# Designing a minibinder against a DUF2384 domain-containing protein

The target is a DUF2384 domain-containing protein from Alphaproteobacteria, possibly just one domain of it.

Target sequence: MPHDPMPEDHASLAEPALRLFFKIATLWSMTEAEQFGALGISSQTTLQHWRTGRMYGFGEDQLQRVSYVLGIYKAINTLLPDPIRADQWIRRPNSAPLFRGRSAIDLIASGSLTDLAAVRHYLDAQLER

Starting binder sequence: DEDEDDARIRRKRRRKIIKKVFKIIIKEVEKFLKALKKLKKNGGSGYFERMYRILSFLYFFEMSRAFFPFDDDDEDDDDAEID

All structures and outcomes here come from a predictive model, not from measurement, and real binding may differ.

## Helix 1 and the target's N-terminal region

The first mutant carried L39E in the binder's helix 1, and it came out behind the starting design in the prediction. L39 had rested against the target's D9 and L13, whereas the mutant could not be placed on the target with confidence. Glutamate probably made a poor cover for L13 and brought a negative charge close to D9.

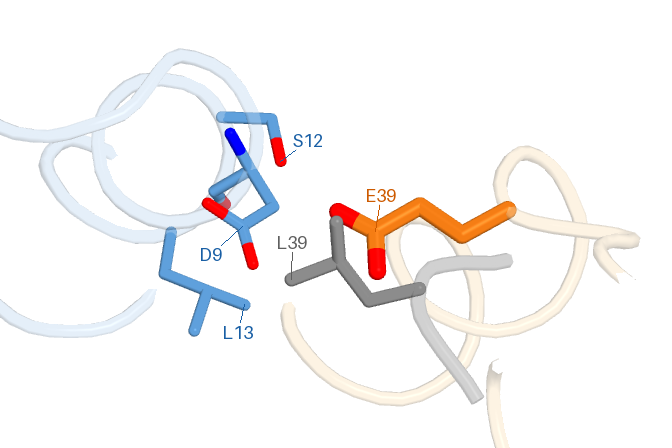
L39E laid onto the earlier pose near the target's D9, S12 and L13, with the old side chain gray, the new one orange and target residues blue. Only one of the repeated predictions is pictured each time, with dashes for its possible hydrogen bonds; the text follows the consensus of the predictions, so the two can differ.

E28W, in the same helix, also ranked lower than the start. E28 had lain against the target's R19 and L20 and formed a salt bridge with R19. Tryptophan cannot make that charge pair and needs much more room, either of which might explain why the model found no reliable binding arrangement.

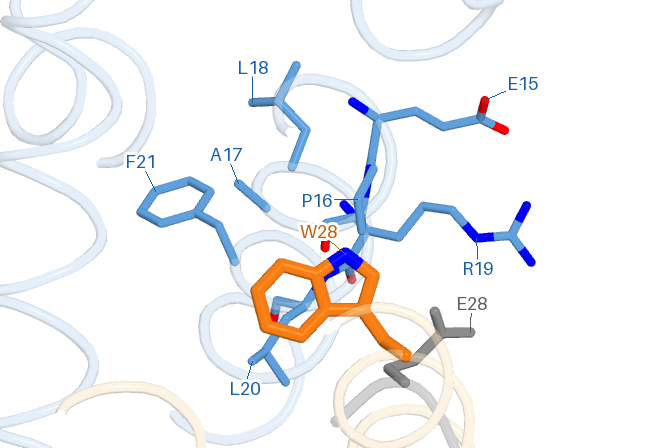
E28W laid onto the earlier pose, with the target's P16, R19 and L20 among the residues drawn.

## Helix 2 and the tail

The next mutant combined F48S, I54L and F61S in helix 2 and was a poorer predicted binder. F48 had touched the target's H10 and L13, I54 its L70, and F61 its N77. With the three changes, the binder's position became uncertain. Trading two aromatic rings for small polar serines plausibly removed too much packing surface, but no single change could be blamed.

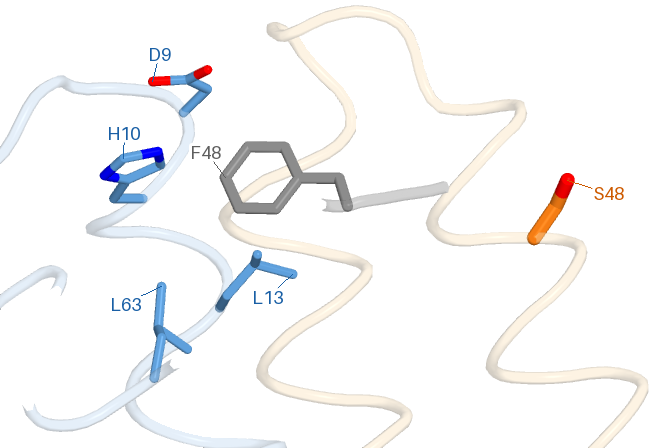
F48S laid onto the earlier pose beside the target's D9, H10, L13 and L63.

I82R, near the end of the binder's acidic tail, left the ranking about where it was. Neither isoleucine nor arginine kept a steady hold on the target, which likely explains why so different a side chain mattered so little. The change was not kept.

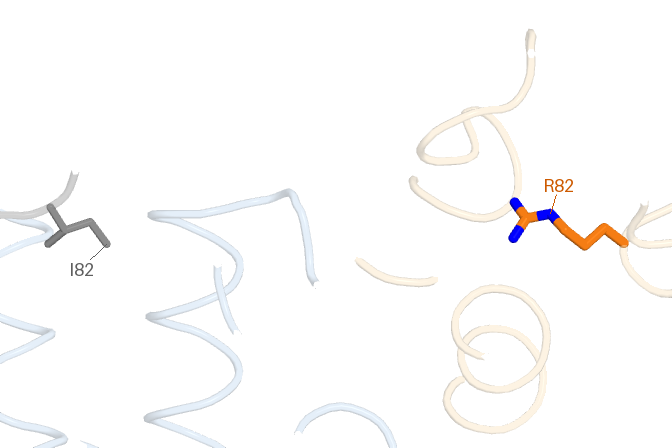
I82R with the old binder laid onto the new pose, and no target residue close enough to draw.

Back on helix 2, F57M was predicted to stabilize the complex, and this mutant became the best design so far. Both phenylalanine and methionine leaned on the target's K74, so the contacts alone did not explain the gain. A flexible methionine may simply fit along the hydrocarbon stem of a lysine more easily than a rigid ring does.

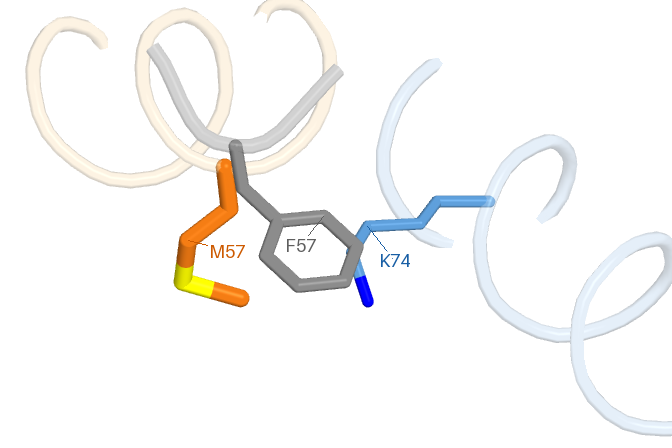
F57M next to the target's K74.

## The middle of the two helices

With M57 in place, I25M in helix 1 ranked lower. I25 had been sitting against the target's L27 and Y73. Methionine kept Y73 and reached the target's L20, K23 and I24, but let go of L27. Touching more residues was therefore no guarantee of a better result. The site may prefer a compact, branched side chain to a long, flexible one.

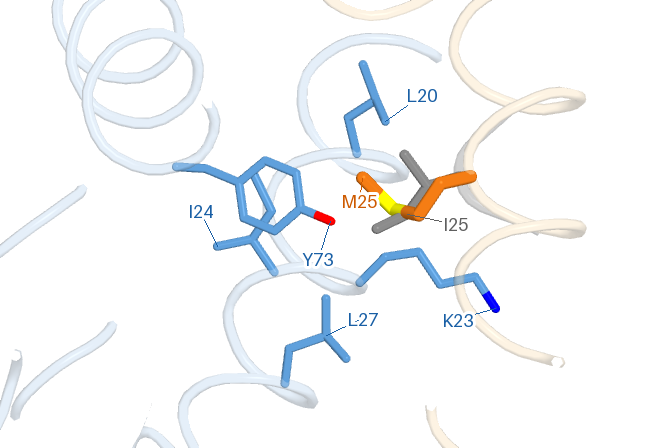
I25M among the target's L20, K23, I24, L27 and Y73.

V29P and F32K in helix 1, together with R65Q in helix 2, made the binder far less likely to bind, by the model. V29 had covered the target's L20, F32 had lain across its L13, P16 and A17, and R65 had hydrogen-bonded to its Y73 and N77. No trustworthy docking remained. Each change was suspect: proline disrupts helices, lysine puts a charge on a nonpolar patch, and glutamine has less reach than arginine. Their effects could not be separated.

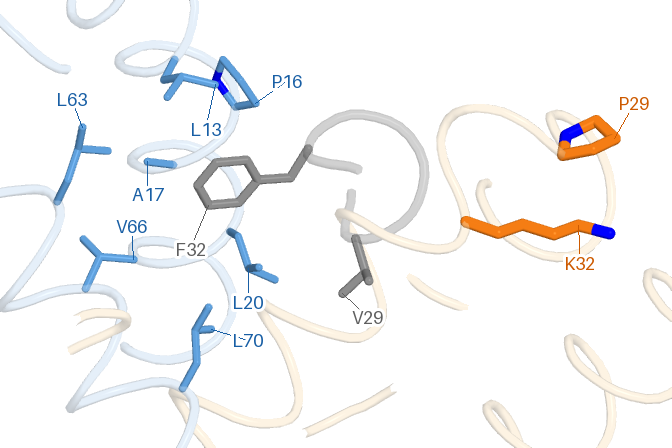
F32K and V29P laid onto the earlier pose, facing the target's L13, P16, A17 and L20.

F61N, alone in helix 2, came out far behind in the prediction. In the best design so far, the F61 ring had spread over the target's K74, N77 and T78, and with asparagine the model could not settle on a complex. Polar residues still have carbon surfaces to pack against, and a small amide probably covered them poorly. The earlier mutant containing F61S fitted the same reading.

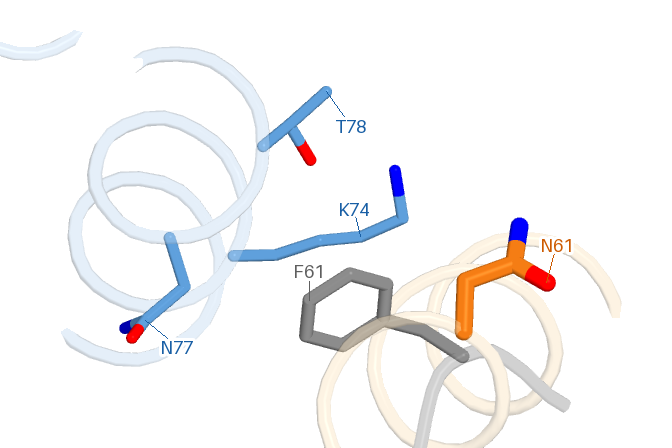
F61N laid onto the earlier pose by the target's K74, N77 and T78.

M51F, also in helix 2, gave a better predicted binder and was carried forward. Methionine had contacted the target's L63 and S67, and phenylalanine kept both while extending to L70. The ring seemed to fill the space between two leucines on one face of a target helix, burying more hydrophobic surface.

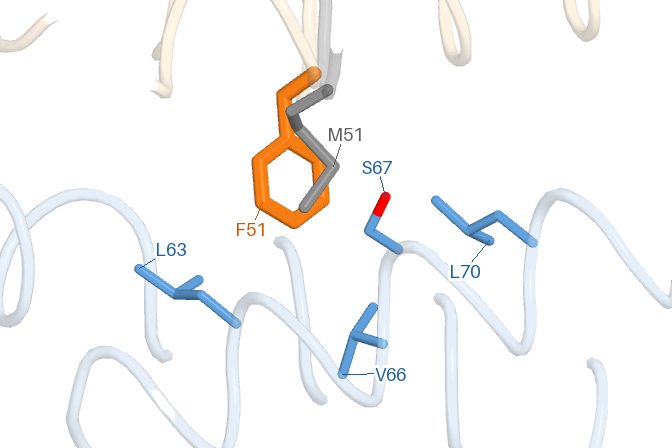
M51F against the target's L63, V66, S67 and L70.

In helix 1, F32V was predicted to destabilize the complex. Valine still touched the target's P16 and picked up L20, but lost the ring's contacts with L13 and A17. Helix 2 adjusted too: F48, F51 and I54 gained contacts with the target's L63, V66 and S67, respectively, while R65 lost its hydrogen bond to the target's N77. Valine appeared too small to span the patch, suggesting that position 32 needed size as well as hydrophobicity.

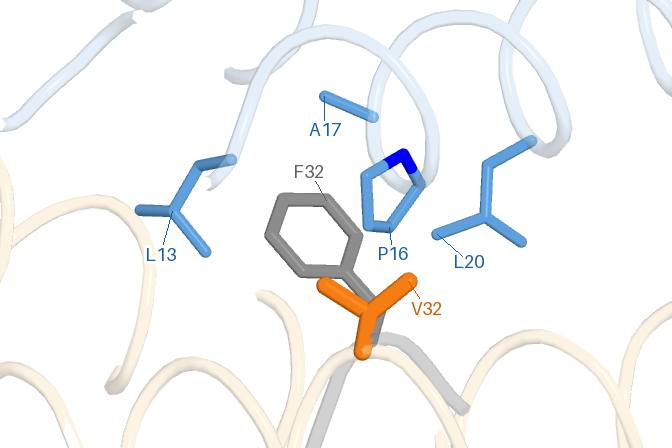
F32V beside the target's L13, P16, A17 and L20.

F51W ranked far lower than the best design so far. Where F51 had nestled against the target's L63, S67 and L70, tryptophan left the model unsure how the proteins fitted together. The space that accepted a single ring was probably too tight, or the wrong shape, for a fused pair.

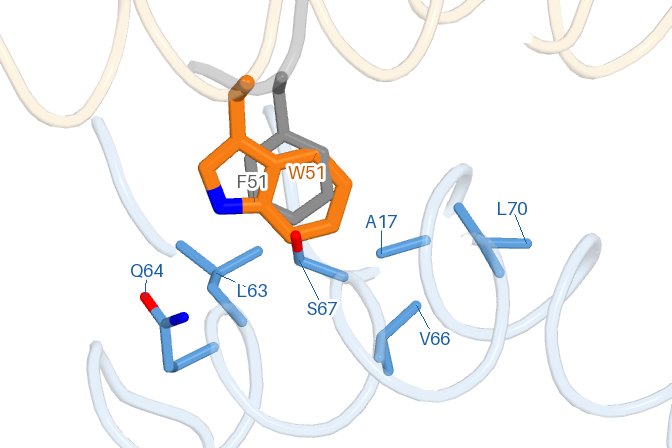
F51W with the target's L63, V66, S67 and L70 among the residues drawn.

## The helical rim and the neighboring core

V21L and I24E, made together in helix 1, came out ahead in the prediction, and both were kept. Leucine retained valine's contact with the target's L27 and reached T26 as well. The binder's E24 lay along the target's K23, as isoleucine had, and added a salt bridge to it. Longer nonpolar reach and a complementary charge were both plausible benefits, though neither was tested alone.

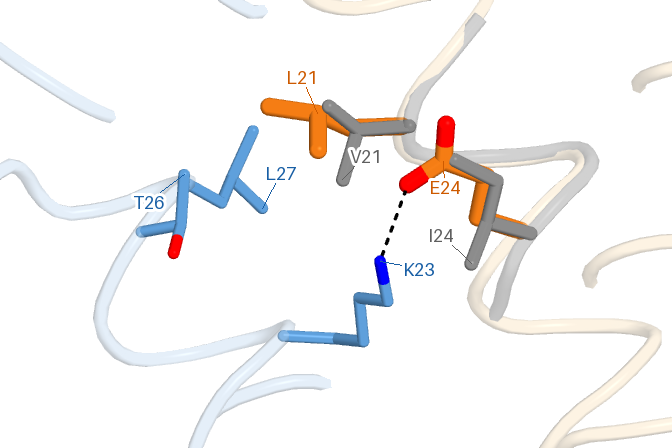
V21L and I24E by the target's K23, T26 and L27.

The following mutant paired E28W with D78E in the tail and was a far poorer predicted binder. E28 had still been packed against the target's R19 and L20 and charge-paired with R19, while D78 had no lasting target contact. Once again, no dependable complex emerged. Since E28W had already ranked lower alone, it was the likelier cause, although D78E may have contributed.

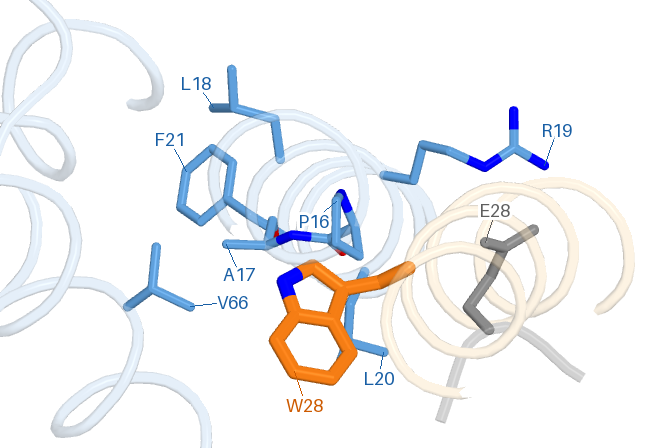
E28W laid onto the earlier pose near the target's P16, R19, L20 and V66.

With L55T in helix 2, the design was less likely to bind, by the model. L55 had only grazed the target's L20 and L70, and threonine grazed just L70. Elsewhere, F51 and I54 both lost contact with the target's L70, while F22, F32 and F61 gained contacts with its Y73, L70 and K74, respectively. Leucine may have mattered mainly by holding its neighbors in place, a job less suited to a smaller, polar residue that favors helices less.

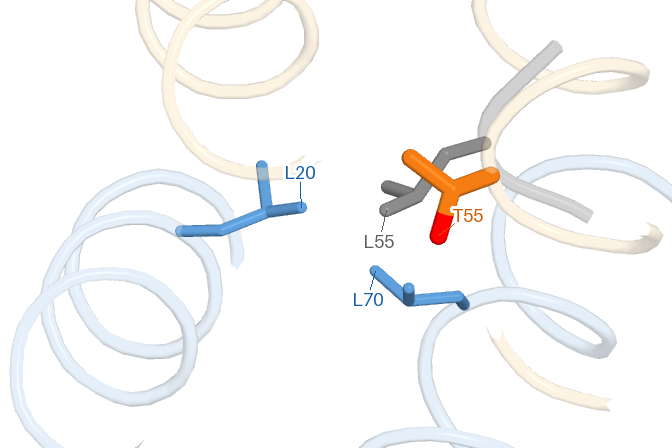
L55T near the target's L20 and L70.

A mutant with F22K in helix 1 and I54T and L58I in helix 2 ranked higher, becoming the best design so far. F22 had packed against the target's L27 and P83; lysine instead hydrogen-bonded to its Y73 and N77, and the binder's R65 gave up its own bonds to that pair. T54 stayed on the target's L70, and I58 on its L70, Y73 and K74. The binder's I25, F51 and I82 also gained contacts with the target's K23, V66 and Y122, respectively. The new hydrogen bonds offered an attractive explanation, but the credit belonged to the three changes as a set.

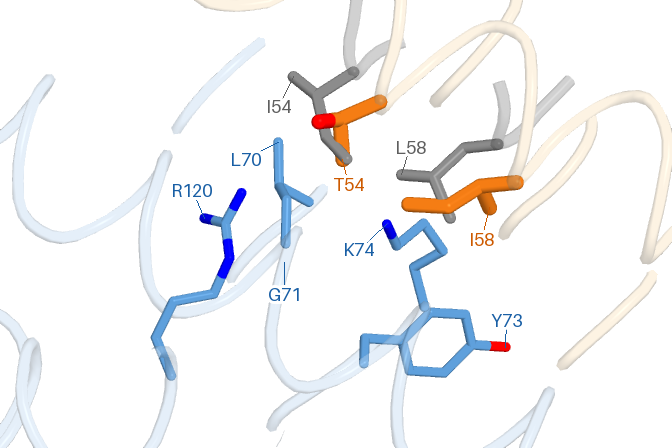
L58I and I54T facing the target's L70, G71, Y73 and K74.

I25V in helix 1 made no real difference to the ranking and was not adopted. Isoleucine had by now been packing against the target's K23, I24 and Y73, whereas valine only brushed its L20, K23, L27 and Y73. The binder's K22 gained contact with the target's L27, and I82 slipped off the target's Y122 and Q126. Set beside I25M, this suggested that a compact, branched shape mattered more here than extensive contact.

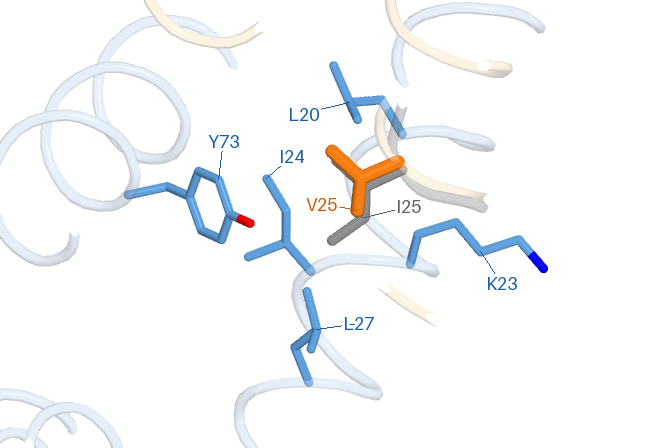
I25V among the target's L20, K23, I24, L27 and Y73.

## The target's L63–L70 patch and the binder's tail

F51I in helix 2 came out behind in the prediction. Isoleucine held on to the target's L63 and S67 but missed V66 and L70. Nearby, Y47 lost its hydrogen bond to the target's H10 and its packing on H10 and L13. New contacts of I25 with the target's L20 and of F48 with its L13 apparently did not compensate. Like methionine, isoleucine seemed to underfill the site.

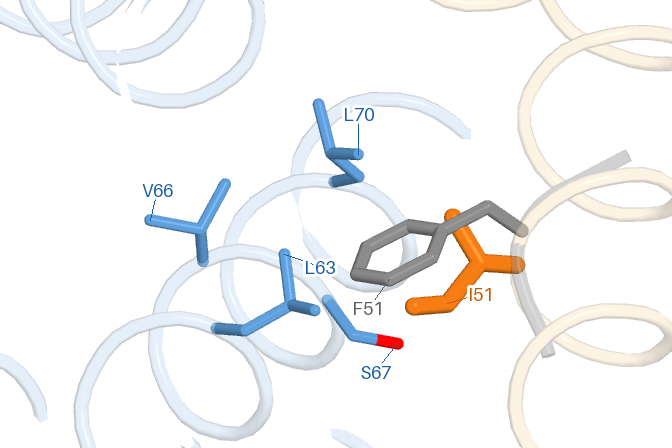
F51I against the target's L63, V66, S67 and L70.

F51H, combined with A80G and I82L in the tail, was predicted to destabilize the complex greatly. F51 had covered the target's L63, V66, S67 and L70, A80 had touched its L79, and I82 had settled among its L79, L80, W89, Y122, L123 and Q126. The binder now sat differently, and none of the three new residues made a steady target contact. A polar histidine on a hydrophobic patch was a likely cause, but the tail changes could not be cleared.

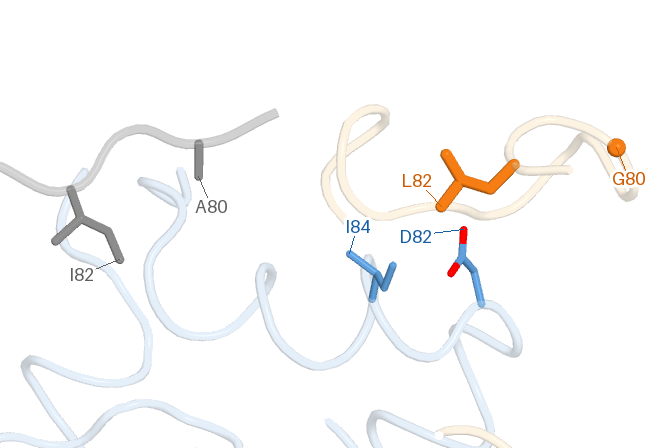
I82L and A80G with the old binder laid onto the new pose, near the target's D82 and I84.

## The resulting complex

The best design overall carried V21L, F22K, I24E, M51F, I54T, F57M and L58I. It was a far better predicted binder than the start, and its interface was modelled with confidence.

Its sequence: DEDEDDARIRRKRRRKIIKKLKKEIIKEVEKFLKALKKLKKNGGSGYFERFYRTLSMIYFFEMSRAFFPFDDDDEDDDDAEID

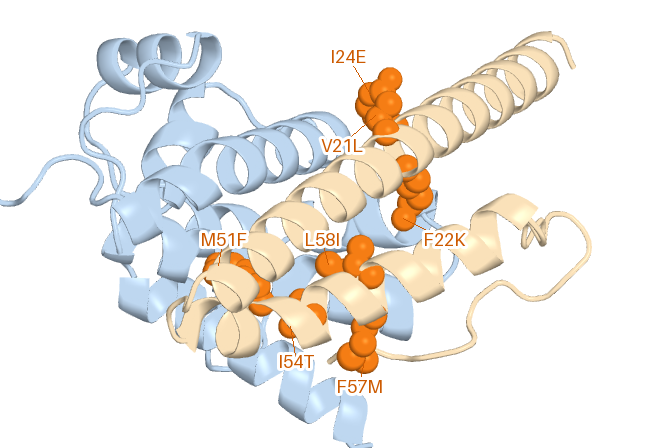
The whole final complex, with the target pale blue, the binder pale orange and side chains that differ from the start as orange spheres.

## What this target wants from a binder

The predictions favored a hydrophobic center with closely matched side-chain sizes. Binder position 51 did best with phenylalanine against the target's L63, V66, S67 and L70, ahead of methionine, isoleucine and tryptophan. Position 32 favored a large nonpolar ring over the target's L13, P16, A17 and L20. Leucine was preferred to a polar residue at 39 and 55, isoleucine or valine to methionine at 25, and methionine to phenylalanine at 57. Phenylalanine at 61 also looked worth keeping, although it made no steady target contact in the final model.

Around that center, the predictions favored complementary polar groups, most clearly binder E28 paired with the target's R19. Binder E24 beside the target's K23, and K22 bonding to its Y73 and N77, belonged to favored combinations, as did L21, T54 and I58, but none was isolated. The tail's contacts varied between models and gave weaker guidance.

The changes to avoid, by these predictions, were tryptophan at binder positions 28 or 51, a small side chain at 32, and charged or small polar residues at 39, 55 or 61. Proline within helix 1 and polar residues at 32 or 51 also looked risky, though they were tried only alongside other changes.